Designing a minibinder for an alphaproteobacterial aspartate aminotransferase

A site that mixes oily side chains with charged ones poses a double problem: a binder must cover the nonpolar surface while offering partners to the polar groups it takes away from water. The target here, an aspartate aminotransferase from Alphaproteobacteria (possibly a single domain of it), presented such a site to a 90-residue minibinder. All structures and binding effects described here were computed, and none was measured.

Target sequence: MQSRNSPLSPEIWLSDLFASKAVQQGAVIRRKARDVERFAGMDAFLREIDRRGYQVVENSGQLVIFCNRAPLRWLTPPPISSKEIGQKSFKDFARPDAP

Starting binder: HYKLGIAIVKFDKDKNEITIILTVDGKTQTKTISADSVMDPASYAEGELTLSAAVYGVEELGHIAFVESFEKYIDEDGLPTFKFNIKVLN

Predicted complex (target, then binder):
Amino acid sequence: MQSRNSPLSPEIWLSDLFASKAVQQGAVIRRKARDVERFAGMDAFLREIDRRGYQVVENSGQLVIFCNRAPLRWLTPPPISSKEIGQKSFKDFARPDAP
Amino acid sequence: HYKLGIAIVKFDKDKNEITIILTVDGKTQTKTISADSVMDPASYAEGELTLSAAVYGVEELGHIAFVESFEKYIDEDGLPTFKFNIKVLN
């Protein structure tokens, strides 16, 4: 019942995003998480990201989208206690916490 | 019941401005806003106007029910431009 309050279909919005020059050039782009949710829905967006082999991180309501398949490396993560590591692997890689 | 409208949205990278021209029922409204109000500056540094920003621009002037179609092009002055055919709520 709940609409996305968007005048566009998610498919049209996603198609436009991924056809953009910046994405085609493999750039690193930013989008507000609220806008992605409004125009596409987060699940549909993340599925398309996964299909393309890209990576996305969120910081303070912004998505940083790496429109290429190059591996990411976190150069300044805070130390992680052994207790925090035990339940979750780096597969669920979280944002670095800054002490 | 809704009305049909045409919205043109242009991005001037050098001025950091977006201009919206909305025509509904033969009445034309024009508004210029800072691009910062609708886009992250890093996203438009390459001179691209995003679809989200264009929609937000039109929403500054009218309540869009939905977009029937749109075109994306570079105008005569070299400005990235969207042209929307929209339905507007009364």

In the starting model, the binder's second helix laid L51, S52, V55 and Y56 across a patch formed by target P7, L8, W13 and F39, while its fourth strand ran past target P7 and I12. Salt bridges joined binder D40, E59 and K72 to target R30, R38 and D16, respectively. Each step made one or two swaps in the template, meaning the best design so far. Residues belong to the binder unless labelled as the target's.

Step 1 was D40S/E48R. Both lay in loops, D40 pairing with target R30 and E48 hydrogen-bonding to the backbone of target K21 and A22. With these swaps, the design ended up a far weaker predicted binder. The binder shifted, S40 only grazed target K32, and R48 sat near target R31. The lost salt bridge and the repulsion between positive charges could both have contributed.

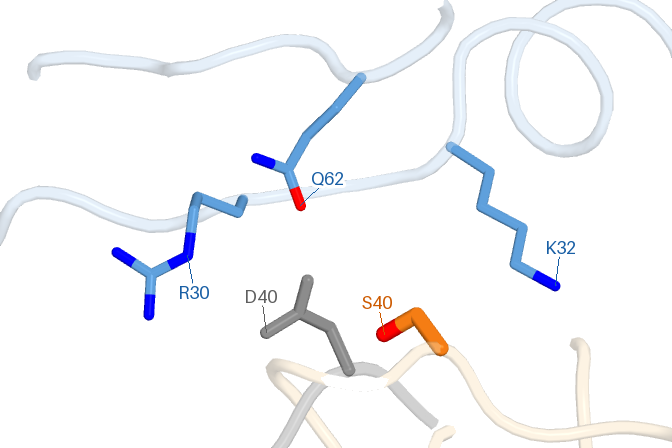
D40S beside target R30, K32 and Q62, with the old side chain gray, the new one orange and target residues blue. These views use one predicted model apiece and draw its polar contacts as dashes; a bond that most other predictions lack is treated as absent in the text.

Step 2 was S43N, in the first helix, where serine hydrogen-bonded to target R31. Predicted binding improved, and this variant became the template. N43 merely brushed target R30 and R31; elsewhere, F70 gained contact with target D16 and D40 lost its packing against target R30. These changes did not clearly explain the gain.

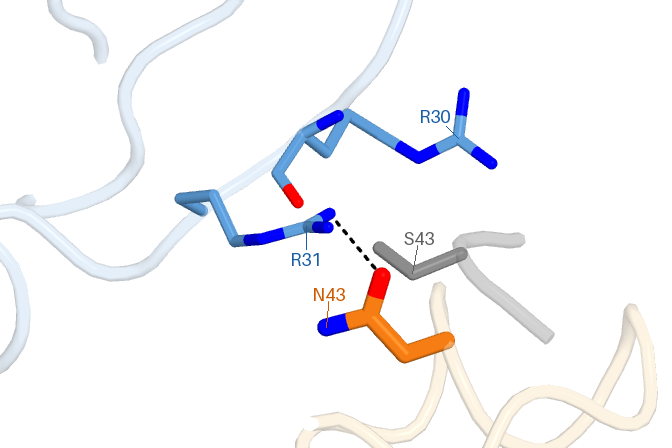
S43N with target R30 and R31.

Step 3, S52T, altered a serine that hydrogen-bonded to target W13 and rested against target F39. Versus the template, it was predicted to bind far worse. Threonine kept those contacts and also reached target D35, but the binder moved, and V55 and V67 lost their packing against target P7. Perhaps this spot had no room for an extra methyl group.

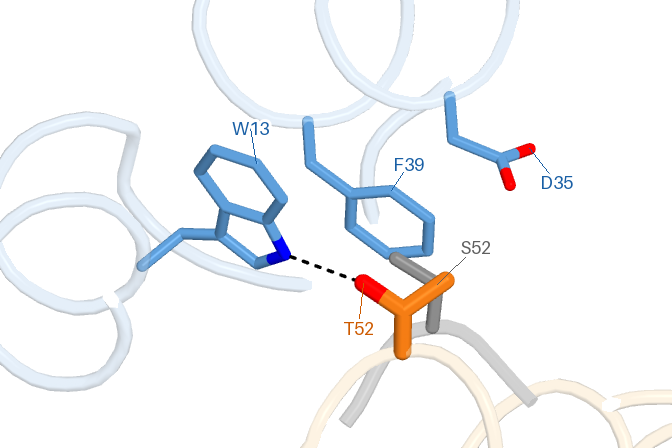
S52T with target W13, D35 and F39.

Step 4 was L51Y/F66R. L51 nestled among target L8, W13 and D16, while F66, on the fourth strand, grazed target P7. The variant was expected to bind far more weakly than the template. No reliable binding arrangement emerged. Tyrosine may have been too bulky for the leucine's place, though F66R could share the blame.

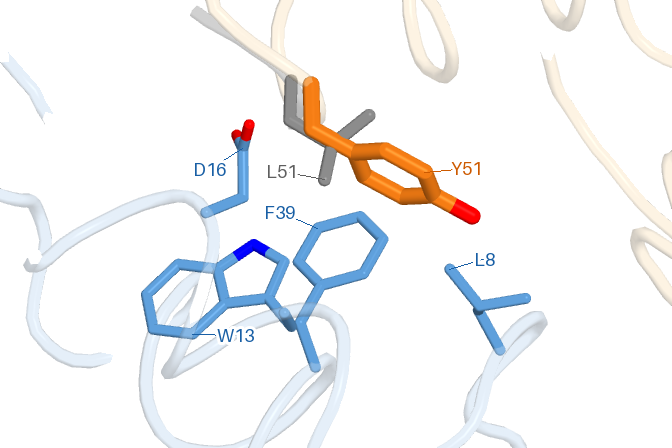
L51Y with target L8, W13, D16 and F39.

Step 5, E48I/L51A, changed the same leucine along with E48, which by then lightly touched target R31. Predicted binding went down sharply. The binder could not be placed with confidence. Alanine would plausibly leave target L8 and W13 poorly covered, but the glutamate was lost at the same time.

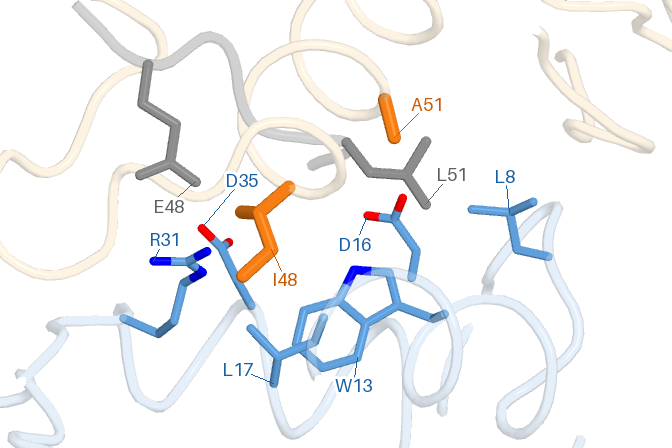
E48I/L51A laid onto the template's pose, near target L8, W13, D16 and R31.

Step 6 was E46Y/Y56M. E46, in the first helix, had no lasting target contact; Y56 hydrogen-bonded to target D35 and lay against it and target F39. The swaps left a much weaker predicted binder. Y46 reached target K21, A22 and Q25, whereas M56 kept only target F39, and L51 lost touch with target W13. Methionine's lack of a hydroxyl was one possible cause, inseparable here from the other swap.

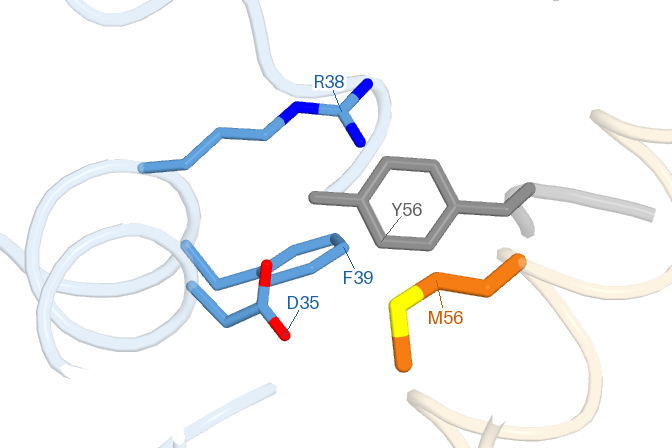
Y56M with target D35, R38 and F39.

Step 7, E46L, changed that noncontacting glutamate alone. Computed binding deteriorated greatly versus the template. The model found no dependable placement, and direct contacts offered no explanation. The glutamate might have supported the binder's own fold, or its attraction to the positively charged part of the site.

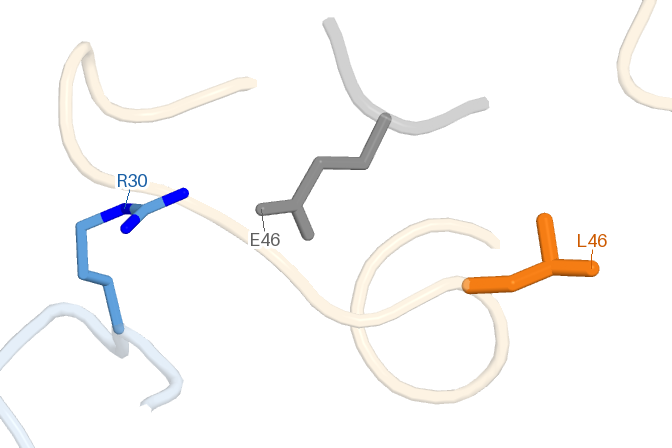
E46L overlaid on the template's pose, with target R30.

Step 8 was A42Q/N43E, both in the first helix. A42 leaned on target R30, and N43 skimmed target R30 and R31. Versus the template, the pair bound worse in the prediction. Q42 hydrogen-bonded to the backbone of target V28 and met target I29, while E43 scarcely reached target R31. Losing contact with target R30 may have outweighed the new hydrogen bond.

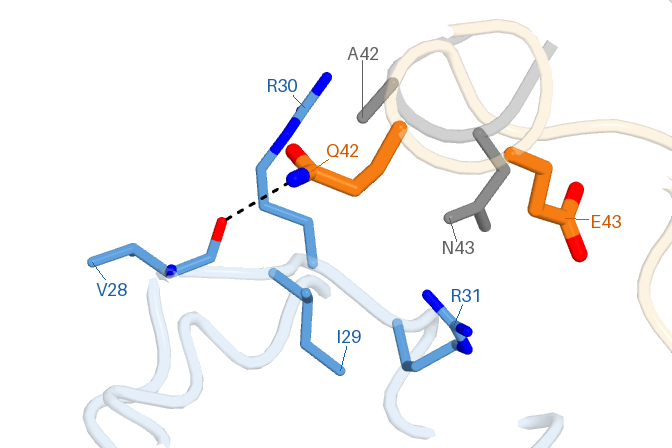
A42Q/N43E with target V28, I29, R30 and R31, the old binder laid onto the new pose.

Step 9, N43A/S52T, changed the asparagine near target R30 and R31 and the serine beside target W13 and F39. This variant was expected to bind more weakly than the template. A43 made no steady contact, and T52 again added target D35 to the serine's partners. Crowding by threonine remained plausible, although the loss was smaller than with S52T alone.

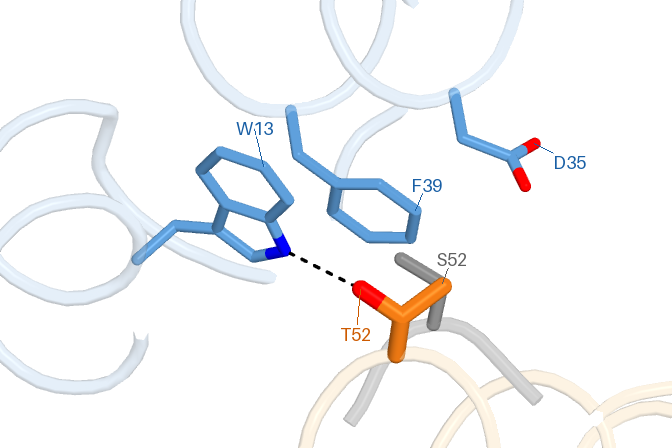
S52T beside target W13, D35 and F39.

Step 10 was V24A/A65F. V24, on the second strand, had no regular target partner, and A65, on the fourth, only just reached target P7. Predicted binding went up, and both swaps joined S43N in the template. F65 settled against target P7, while I64 and V67 gave up their packing there. Aromatic rings stack well on proline, which suggested a reason, but a contribution from V24A could not be excluded.

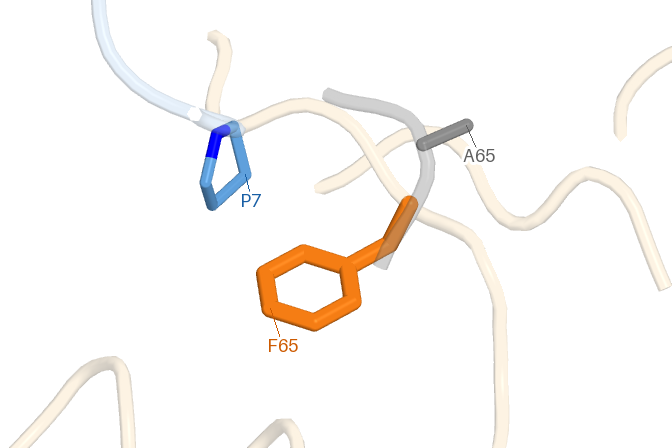
A65F with target P7.

Step 11, E48I, replaced a glutamate that formed a salt bridge with target R31 in the new template. With isoleucine swapped in, the design ended up a far weaker predicted binder. I48 found no steady partner, the binder shifted, and contacts from D40, L51 and F70 to target Q62, W13 and D16, respectively, disappeared. The charge pair probably helped hold the whole binder in position.

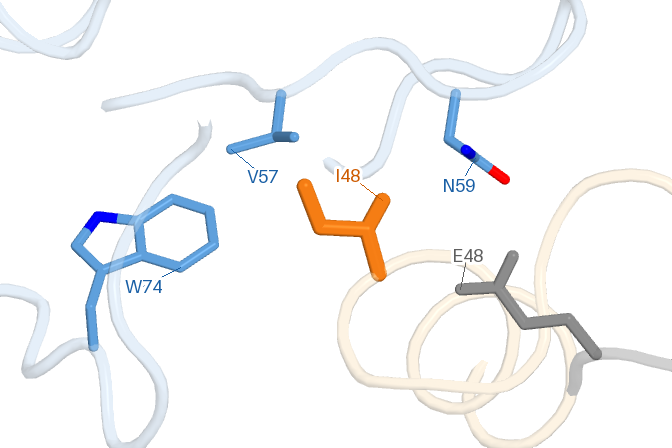
E48I with target V57, N59 and W74, the old binder laid onto the new pose.

Step 12 was A42N/Y56D. A42 touched target R30, while Y56 lay against target F39 and hydrogen-bonded to target D35. Modelled binding deteriorated severely. N42 still touched target R30; D56 formed a salt bridge with target R38 but sat close to the negative target D35. Repulsion and loss of the aromatic ring were likely costs, though Y56D was not tested alone.

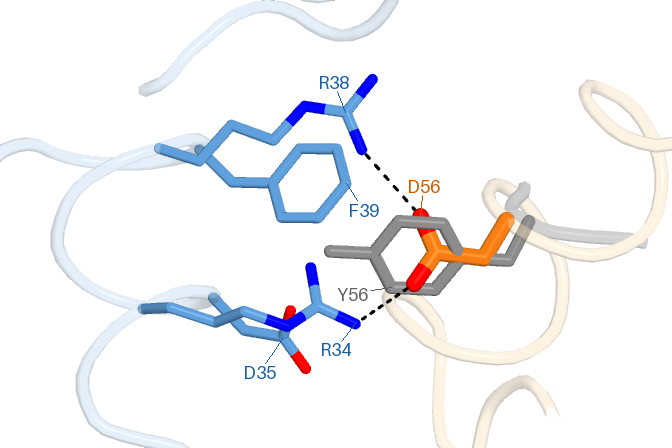
Y56D with target R34, D35, R38 and F39.

Step 13, E48V/F70I, changed the partner of target R31 and a fourth-strand ring lying on target I12 and D16. Versus the template, it was predicted to bind far worse. No trustworthy arrangement was found. Removing the charge might have sufficed, as in step 11, so the effect of F70I stayed unknown.

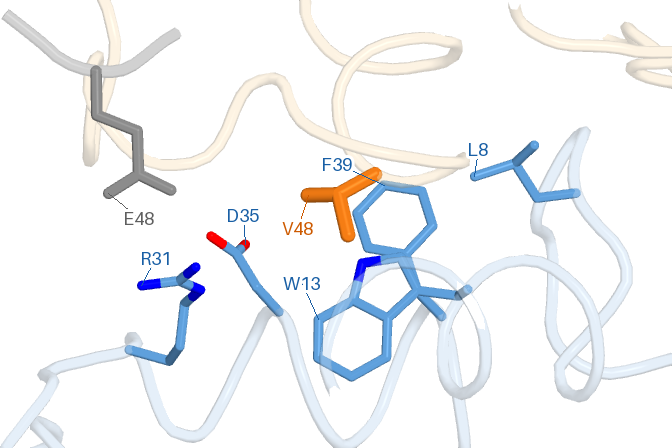
E48V laid onto the template's pose, with target L8, W13, R31, D35 and F39.

Step 14 was L51E/F65Y. L51 contacted target L8, W13 and D16, and F65 covered target P7. The variant was expected to bind much more weakly than the template. Its position on the target was uncertain. Burying a carboxylate among nonpolar groups and beside target D16 seemed the likelier problem, though the added hydroxyl at 65 might also have mattered.

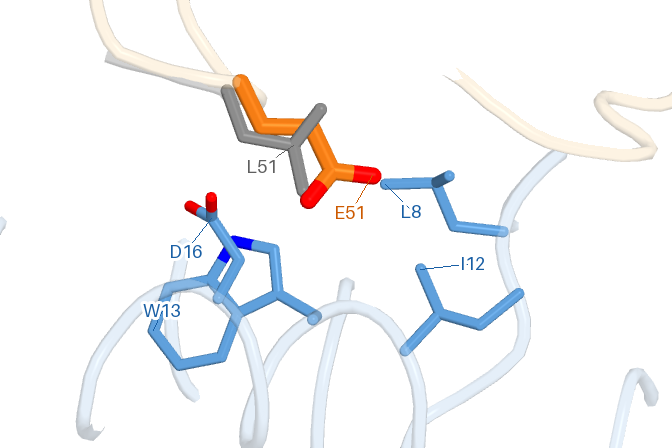
L51E overlaid on the template's pose, with target L8, I12, W13 and D16.

Step 15 was D40Q/N43L. D40 by then touched target K32 and hydrogen-bonded to target Q62, while N43 brushed target R30 and R31. Predicted binding went down. Q40 kept target K32 but lost the hydrogen bond, and L43 lay against target R30. The added packing apparently did not repay the polar character given up.

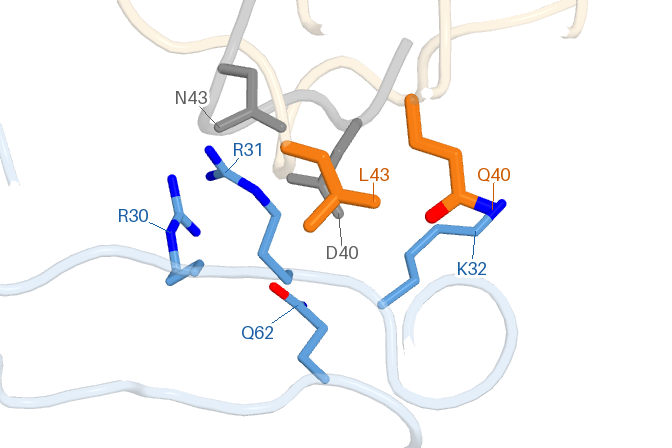
D40Q/N43L with target R30, R31, K32 and Q62.

Step 16, L51N/S52A, changed the leucine among target L8, W13 and D16 and the serine that hydrogen-bonded to target W13 beside target D35 and F39. The swaps produced a far weaker predicted binder. No convincing complex emerged, plausibly because nonpolar packing and a hydrogen bond were removed together from the centre of the interface.

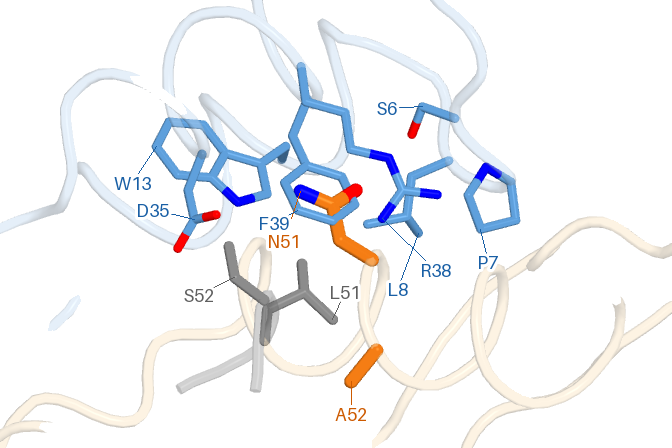
L51N/S52A laid onto the template's pose, near target L8, W13, D35 and F39.

Step 17, S37D, changed a loop serine with no persistent target contact. Predicted binding held about steady, and the template was kept. D37 found no partner either, and although D40 lost its hydrogen bond to target Q62, that seemed to matter little.

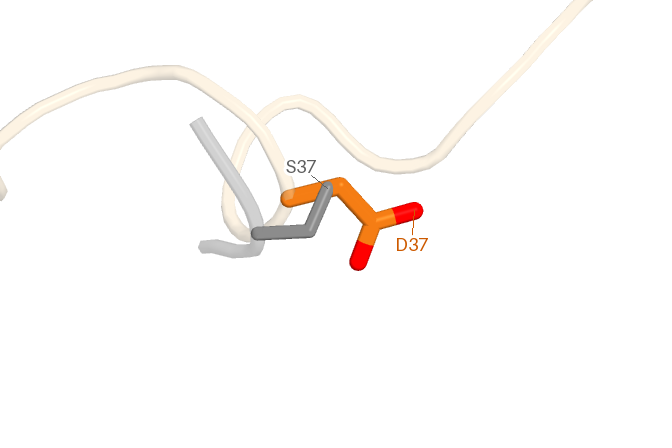
S37D, with no target residue close enough to be drawn.

The best design overall carried V24A/S43N/A65F. It was predicted to bind far better than the start, with a confidently modelled interface.

Final binder: HYKLGIAIVKFDKDKNEITIILTADGKTQTKTISADSVMDPANYAEGELTLSAAVYGVEELGHIFFVESFEKYIDEDGLPTFKFNIKVLN

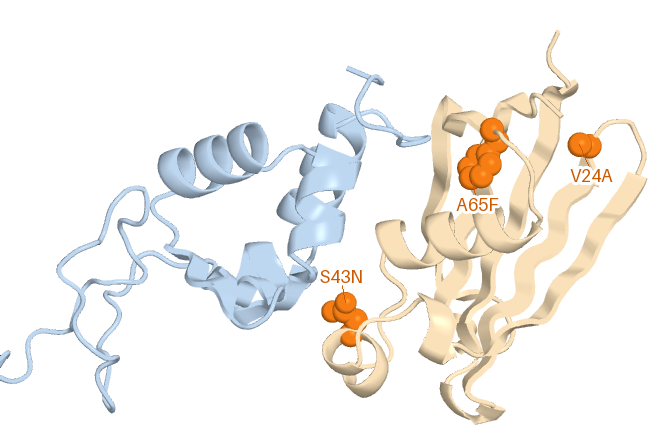
The final complex, with the target pale blue, the binder pale orange and side chains that differ from the start as orange spheres.

For this target, the predictions favored a closely fitted second helix: leucine at 51 against target L8 and W13, a small hydroxyl at 52 for target W13, and tyrosine at 56 to serve both target D35 and F39. At the rim they favored glutamate at 48 facing target R31, asparagine over serine at 43, and phenylalanine at 65 on target P7, the last tested only alongside A24. D40, A42 and F70 were retained but never changed alone. V55 in the nonpolar patch, the backbone hydrogen bond from V67 to target P7, and the salt bridges from E59 and K72 to target R38 and D16 also carried the modelled interface, though no swap tested them.

The predictions disfavored threonine at 52, nonpolar or positive residues at 48, and every variant that replaced L51 or Y56, although those always carried a second swap. They also favored keeping glutamate at 46, a reminder that a residue without a steady target contact is not necessarily free to change.